Scientist: The target is 5-carboxymethyl-2-hydroxymuconate Delta-isomerase from Rhodobacterales, paired with a 67-residue minibinder.

Target sequence: MPHLSFEFSNGLSQLANLPGLAETMRTTLVATGKCPIGGIRVRGFEADIDAIGDGAGGYHFLDMILRLGQGRDEATREAIADTLYSAVEDALRPQMGDTPFILSLEVQEIETRFSRKGWSTIHAAIRERTDNDEETRSRAASGSASRS

Starting binder: MAKKLSFNERRYRRYRSAAKIYEAFLKREGPKHPDYQPVLEHLQSSWQWMAYYRERIAAGLPDEDDQ

Predicted starting complex, target first:
């Protein structure tokens, strides 16, 4: 189950669209094909208190930790890390301008024997929504033809 | 001797790898997938960065720190 947490410096939300960034993170993980869609969870945390570099002020950071279940080889984990880091950099770079900034990402593995996830109904809810949308489109197409 | 990749070459290869991932998704899922358009935008951005770093490689020596 992929957990993507990101912590960021106080005030970064004044410079960048962080809800949009979280969506970029989500869609990037979906695109890898290595993250079950119903397990993807992205969440961001602003630092209430920070101290950065030499303390001069005007610096910002965003630090990502991606926790993955075991079973992916090292090449796969590196590809996910590289893809995610690049997508986030692309989304942020135009918004940051000349602001001194640090972007970091770590990928960690969750040990299977110490993980519990028996209550997980999001996959079923996604499947049910997808089935309903397809049925609605089918019915609307047939119904439109017969209603006039 | 073994050649160490420059910063620009490492960045180019990173975006090339990302582009392959995005292309595979778009082909696999098709245009009706709700994330098709955002992933297409990721792919287009990756191509732009590949072109950028390719030009930097062609223009001169890498100016990158091996940190």
């Amino acid at each position: 189950m992929p957990h993507l947490s990101f912590e960021f410096s106080n005030g970064l939300s004044q410079l960048a669209n962080l809800p949009g960034l979280a969506e970029t993170m989500r869609t990037t993980l979906v695109a890898t094909g290595k993250c079950p869609i119903g397990g993807i969870r992205v969440r961001g945390f602003e630092a209430d208190i920070d101290a950065i570099g030499d303390g001069a002020g005007g610096y910002h950071f965003l630090d990502m930790i991606l926790r993955l279940g075991q079973g992916r080889d090292e090449a796969t984990r590196e590809a996910i890390a590289d893809t995610l880091y690049s997508a986030v950099e692309d989304a942020l770079r135009p918004q940051m301008g000349d602001t001194p900034f640090i972007l970091s990402l770590e990928v960690q593995e969750i040990e299977t024997r110490f993980s519990r996830k028996g209550w997980s109904t999001i996959h079923a809810a996604i499947r049910e929504r997808t089935d309903n949308d397809e049925e609605t489109r089918s019915r609307a197409a047939s119904g439109s033809a017969s209603r006039s | 001797m073994a050649k160490k990749l420059s910063f620009n070459e490492r960045r180019y290869r990173r975006y090339r790898s990302a582009a392959k991932i995005y292309e595979a998704f778009l082909k696999r899922e098709g245009p009706k997938h709700p994330d098709y358009q955002p992933v297409l935008e990721h792919l287009q951005s990756s191509w732009q960065w590949m072109a950028y770093y390719r030009e930097r490689i062609a223009a001169g020596l890498p100016d990158e720190d091996d940190q």

Where is the site?

Colleague: Mainly on two target helices, one carrying Arg26, Thr27, Val30 and Ala31, the other Asp82, Thr83, Ser86, Glu89 and Asp90. The binder meets them with two helices and the connecting loop. All structures and binding effects here are computed, not measured. Each variant is built on the best design so far, the reference, and compared with it.

Scientist: Does Q48K/W49Q/D65N help or hurt?

Colleague: It is predicted to help, and becomes the reference. On the binder's second helix, Trp49 lies against the target's Asp90 and Arg93, hydrogen-bonding to Asp90. The smaller Gln49 keeps both kinds of contact with Asp90 but leaves Arg93, and an amide may suit this charged patch better than a bulky ring. Positions 48 and 65 have no steady target contact before or after, though no change is isolated here.

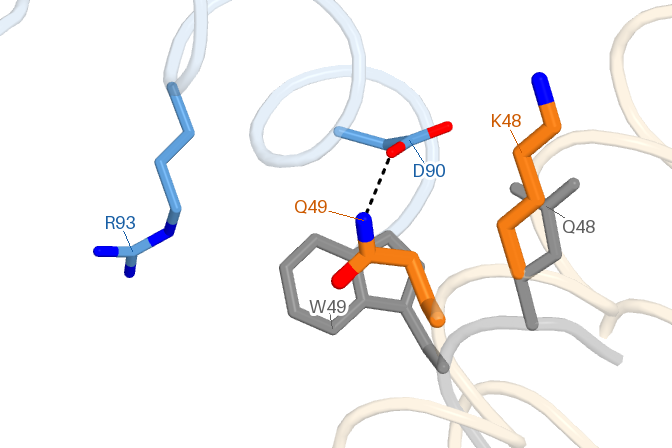
W49Q and Q48K near the target's Asp90 and Arg93, with old side chains gray, new ones orange and target residues blue. These views use one predicted model apiece and draw its polar contacts as dashes; only those that persist from model to model count as bonds in the text.

Scientist: Would Y15N/R28H/D35G hurt the binder's grip on the target?

Colleague: Yes, predicted binding weakens sharply, and no reliable bound arrangement emerges. In the reference, first-helix Tyr15 rests on the target's Ser86 and hydrogen-bonds to its backbone, while the loop's Asp35 forms a salt bridge with the target's Arg26. Asparagine has less reach than tyrosine and glycine has no charge, so both anchors may be lost. The binder's Arg28 only grazes the target.

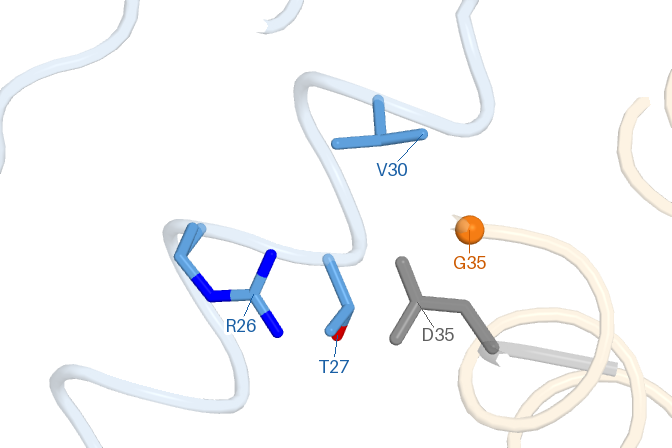
D35G beside the target's Arg26, Thr27 and Val30.

Scientist: Would F25L/S45A be a step backward?

Colleague: Yes, a big one in the model, again without a dependable pose. The binder's Phe25 covers the target's nonpolar Val30 and Ala31, which leucine may do less well. Alanine also cannot make Ser45's hydrogen bond to the target's Asp90. Either loss could matter.

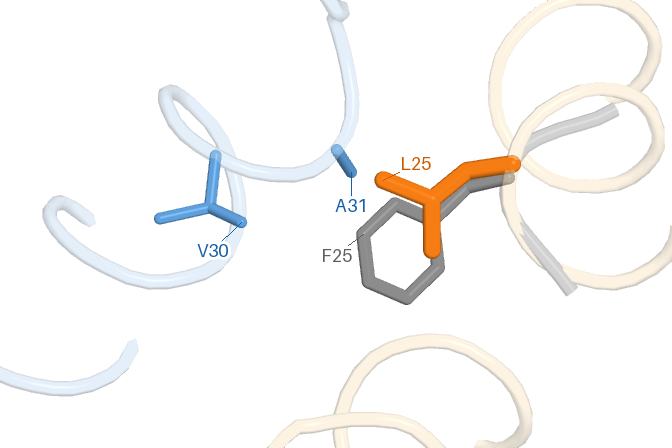
F25L beside the target's Val30 and Ala31.

Scientist: Is R11Y/D35E going to bind worse?

Colleague: Yes, far worse, by prediction. On the first helix, Arg11's salt bridge with the target's Glu89 gives way to a hydrogen bond and packing from Tyr11. The longer Glu35 still pairs with the target's Arg26 and adds contact with Val30. Losing the charge pair at 11 is a plausible cost, but the contacts don't readily explain so large a drop.

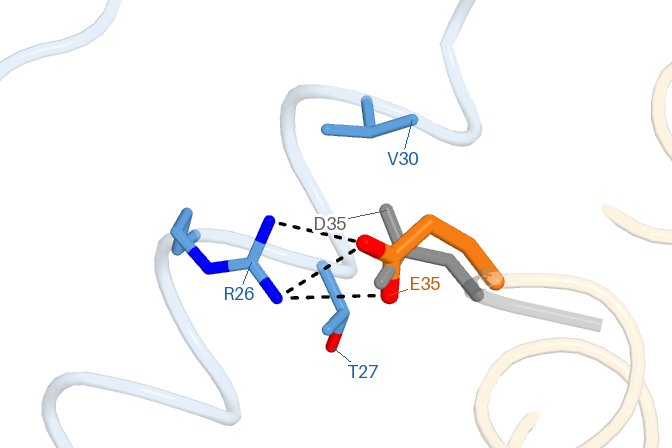
D35E with the target's Arg26, Thr27 and Val30.

Scientist: What about A18R/Y53E, help or harm?

Colleague: Harm, in the prediction. First-helix Ala18 sits on the target's Thr83. Arg18 extends over Ser86 and Ala87 too, hydrogen-bonds to the Ser86 backbone and forms a salt bridge with Asp90. But the binder's Arg14 stops packing on Asp82 and its Tyr22 leaves Thr83, so the arginine may unsettle its neighbors. Glu53 also loses Tyr53's faint contact with the target's Glu89.

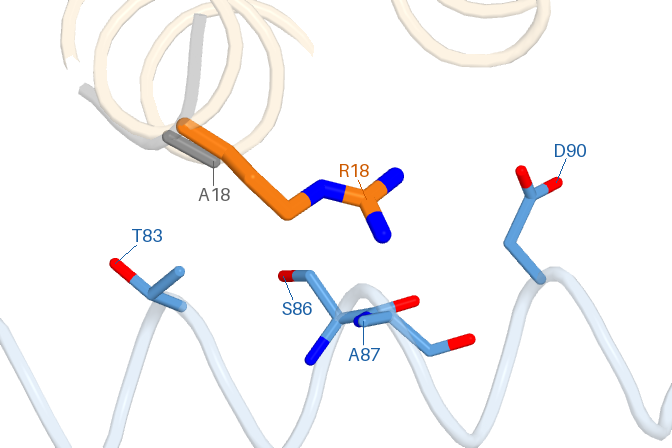
A18R among the target's Thr83, Ser86, Ala87 and Asp90.

Scientist: Would A18H/R28K/P38Q loosen the grip?

Colleague: Yes, the modelled loss is severe, with no trustworthy placement on the target. A rigid histidine ring may fit poorly where Ala18 meets the target's Thr83. Glutamine also adds polar bulk where Pro38, early in the second helix, rests on Thr27. The binder's Arg28 is peripheral, but I can't apportion blame.

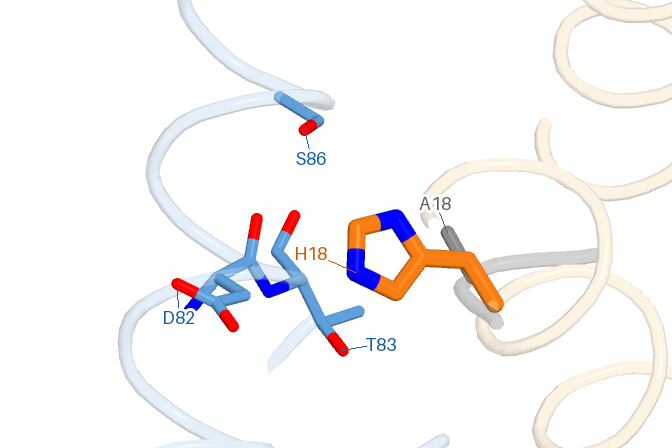
A18H near the target's Asp82, Thr83 and Ser86.

Scientist: Would A18M/P38A set the binder back?

Colleague: No, it is a predicted step forward, and the new reference. Met18 spans the target's Thr83 and Ser86, while Ala38 keeps proline's contact with Thr27. The binder's Arg14 gains a salt bridge to Asp82 and trades packing on Ser86 for a hydrogen bond, and Tyr15 now hydrogen-bonds to Asp90. Its Ile21 packing on Thr83 and Ser45 bond to Asp90 are lost. Flexible, nonpolar methionine may fill the space while letting its neighbors settle, though Ala38 could contribute.

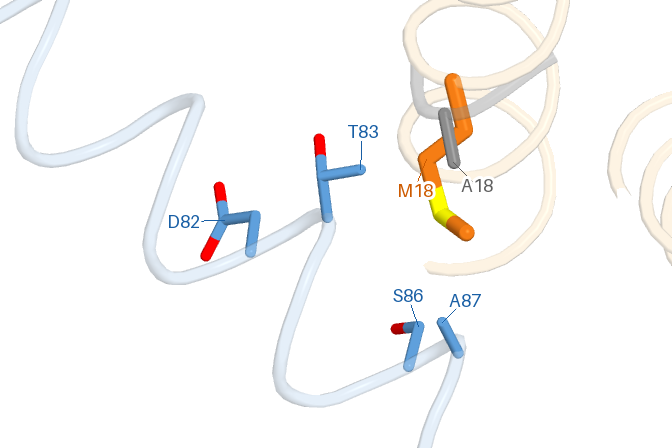
A18M beside the target's Asp82, Thr83, Ser86 and Ala87.

Scientist: Is S17N/S45T going to bind less well?

Colleague: No, it is expected to bind better, so it takes over as the reference. On the second helix, Ser45 by now only brushes the target's Asp90, whereas Thr45 sits against it, perhaps thanks to the extra methyl group. On the first, Asn17 just reaches the target's Ala79, where serine had no steady contact. Both may count.

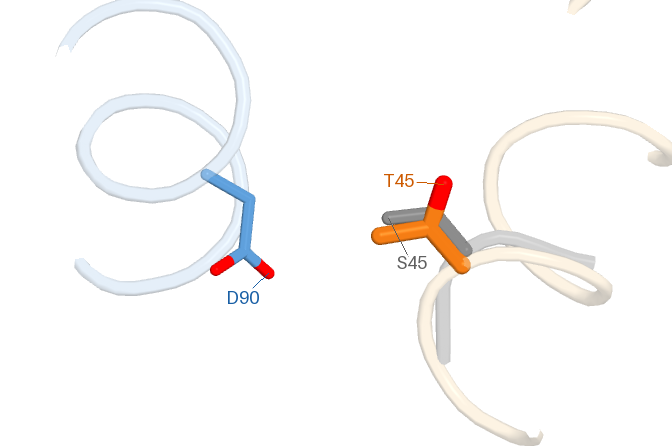
S45T next to the target's Asp90.

Scientist: Does Y15V/Y22F help or hurt?

Colleague: It hurts badly in the prediction. The binder's Tyr15 lies across the target's Ser86 and Asp90 and hydrogen-bonds to Asp90, but short Val15 holds neither. The Arg14 salt bridge to Asp82 goes too. First-helix Phe22 keeps tyrosine's packing on the target's Ala31 and Thr83 and adds Thr28, so position 15 is the likelier cause.

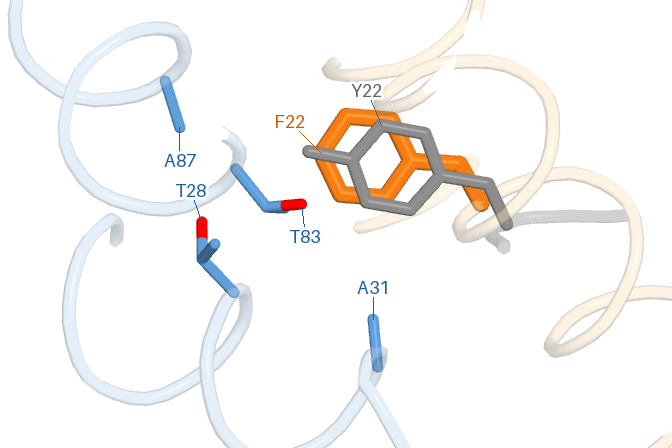
Y22F among the target's Thr28, Ala31, Thr83 and Ala87.

Scientist: Would N8D/Q49W weaken the binder's hold?

Colleague: Yes, predicted binding weakens. Trp49 hydrogen-bonds to the target's Asp90 as Gln49 does, and packs against it as well, while binder position 8 stays clear of the target. The contacts don't explain the loss, but it agrees with the earlier gain when glutamine replaced tryptophan.

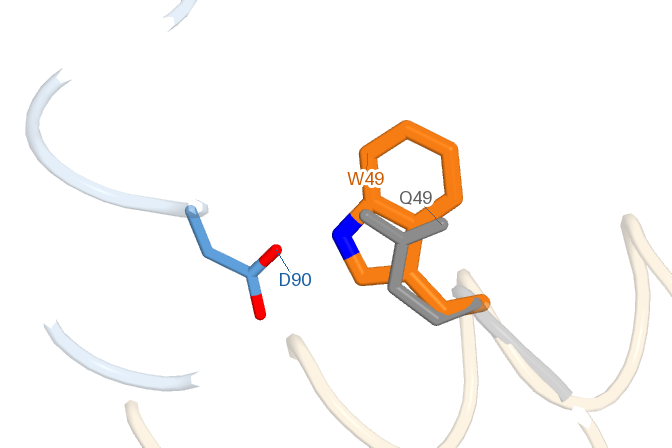
Q49W beside the target's Asp90.

Scientist: Would R28N/D35W/V39L be a step backward?

Colleague: Yes, a long one by prediction, leaving no credible pose. Tryptophan cannot replace the salt bridge between the binder's Asp35 and the target's Arg26, and it puts bulk beside Thr27. Leucine may also crowd the spot where second-helix Val39 meets the target's Ala31. Arg28 has little contact to lose, though its change isn't separated from the others.

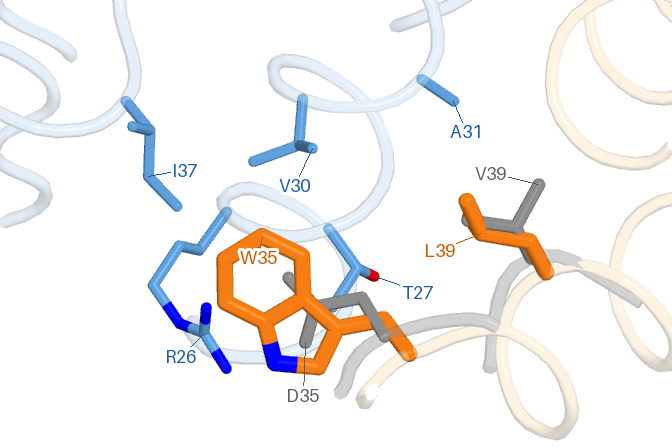
D35W and V39L near the target's Arg26, Thr27, Val30 and Ala31.

Scientist: Is K3R/M18Q going to bind worse?

Colleague: Yes, worse in the model. Binder position 3 stays off the target. Gln18 keeps methionine's contact with the target's Thr83 and hydrogen-bonds to Ser86 and the Asp82 backbone, but the binder's Arg14 loses its salt bridge to Asp82. As with arginine at 18, new polar contacts seem to come at a neighbor's expense.

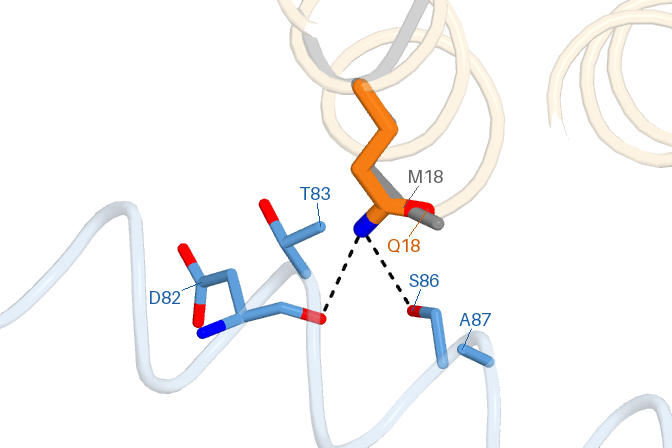
M18Q with the target's Asp82, Thr83, Ser86 and Ala87.

Scientist: Is Y15F/R28H a help or a hindrance?

Colleague: A major hindrance to predicted binding. Phe15 lacks the hydroxyl that bonds to the target's Asp90, and the ring no longer stays on the target at all. The binder's Arg14 loses its polar links to Asp82 and Ser86, and Thr45 comes off Asp90. That suggests the hydroxyl steadies this whole patch, although His28, which loses a light touch on the target's Ala31 and Gly33, may share responsibility.

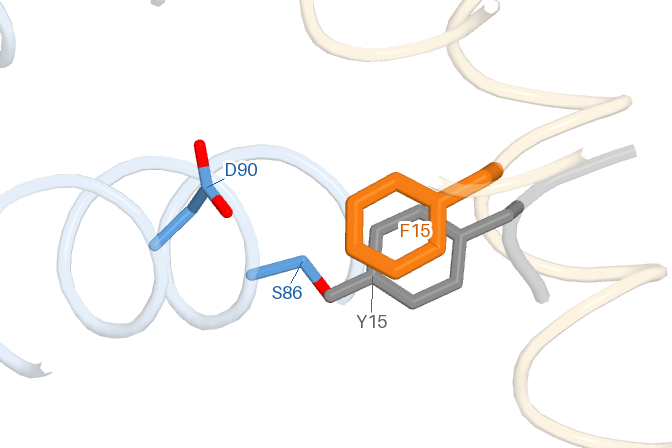
Y15F near the target's Ser86 and Asp90.

Scientist: Would F7W/K48Q/N65D hurt the grip?

Colleague: No, predicted binding holds about steady, and the reference stays. None of these binder positions has a lasting target contact, before or after. Since this undoes Q48K and D65N at no clear cost, W49Q probably drove the first variant's gain, unless Trp7 masks a loss.

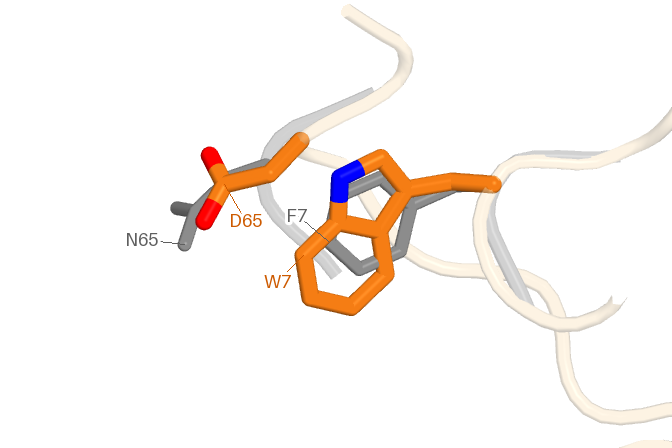
F7W and N65D, with no target residue close enough to be drawn.

Scientist: Would M18A/Q49W/N65D lose ground?

Colleague: Yes, modelled binding worsens. Ala18 only skims the target's Thr83, giving up methionine's packing there and on Ser86. Trp49 keeps the hydrogen bond to Asp90, and position 65 stays out of contact. The lost packing is a likely cost, but Q49W has already appeared in a weaker variant, so it may contribute.

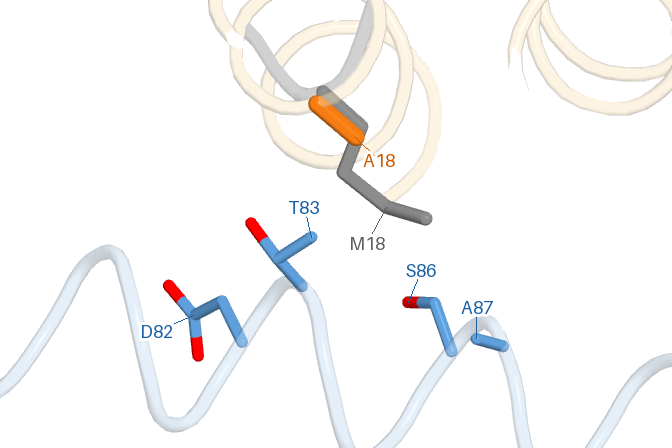
M18A beside the target's Asp82, Thr83, Ser86 and Ala87.

Scientist: Is R14K/Y15T/I21L going to bind worse?

Colleague: Yes, it is expected to be far worse. Lys14 keeps the positive charge but loses arginine's bonds to the target's Asp82 and Ser86, and Thr15 scarcely reaches Asp90. Leu21 meets the target's Ala31 and Thr83 more fully than isoleucine, yet the binder's Tyr22, Ala38 and Val39 all lose packing. The binder appears to shift, possibly because two neighboring anchors go at once.

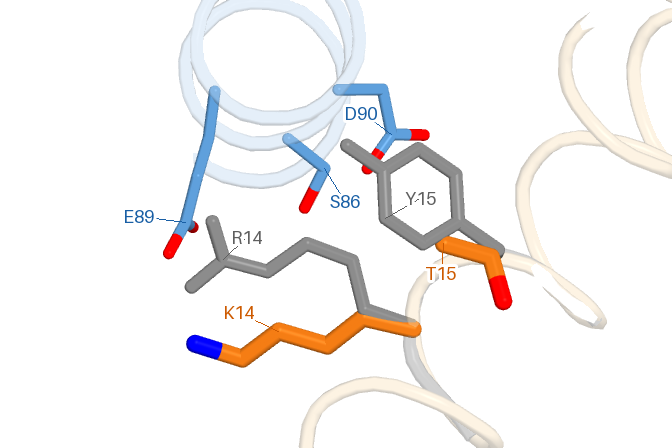
R14K and Y15T near the target's Ser86, Glu89 and Asp90, with the old binder laid onto the new pose.

Scientist: Which design comes out best overall?

Colleague: The one carrying S17N/A18M/P38A/S45T/Q48K/W49Q/D65N. It is predicted to bind far better than the start, with a confidently modelled interface.

Final sequence: MAKKLSFNERRYRRYRNMAKIYEAFLKREGPKHPDYQAVLEHLQTSWKQMAYYRERIAAGLPDENDQ

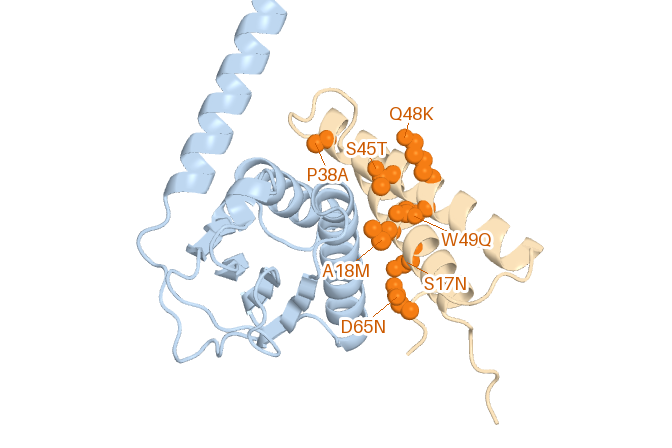
The whole final complex, with the target pale blue, the binder pale orange and side chains that differ from the start as orange spheres.

Scientist: So what does this target want from a binder?

Colleague: On the target's acidic helix, the predictions favor arginines at binder positions 11 and 14, pairing with Glu89 and Asp82. They favor Tyr15, Thr45 and Gln49 around Asp90, and flexible, nonpolar Met18 over Thr83 and Ser86. The binder's Tyr22 bridges the two target helices. On the other helix, the favored design sets nonpolar Phe25 and Val39 against Ala31, small Ala38 and hydrogen-bonding His42 against Thr27, and acidic Asp35 opposite Arg26.

The predictions argue against replacing Tyr15 or Asp35, even with close relatives, against polar or charged side chains at 18, and against tryptophan at 49. Those changes all come with others, so each lesson is an inference. Extra contacts are no guarantee either: several variants gain them while displacing existing ones, and are predicted to bind worse.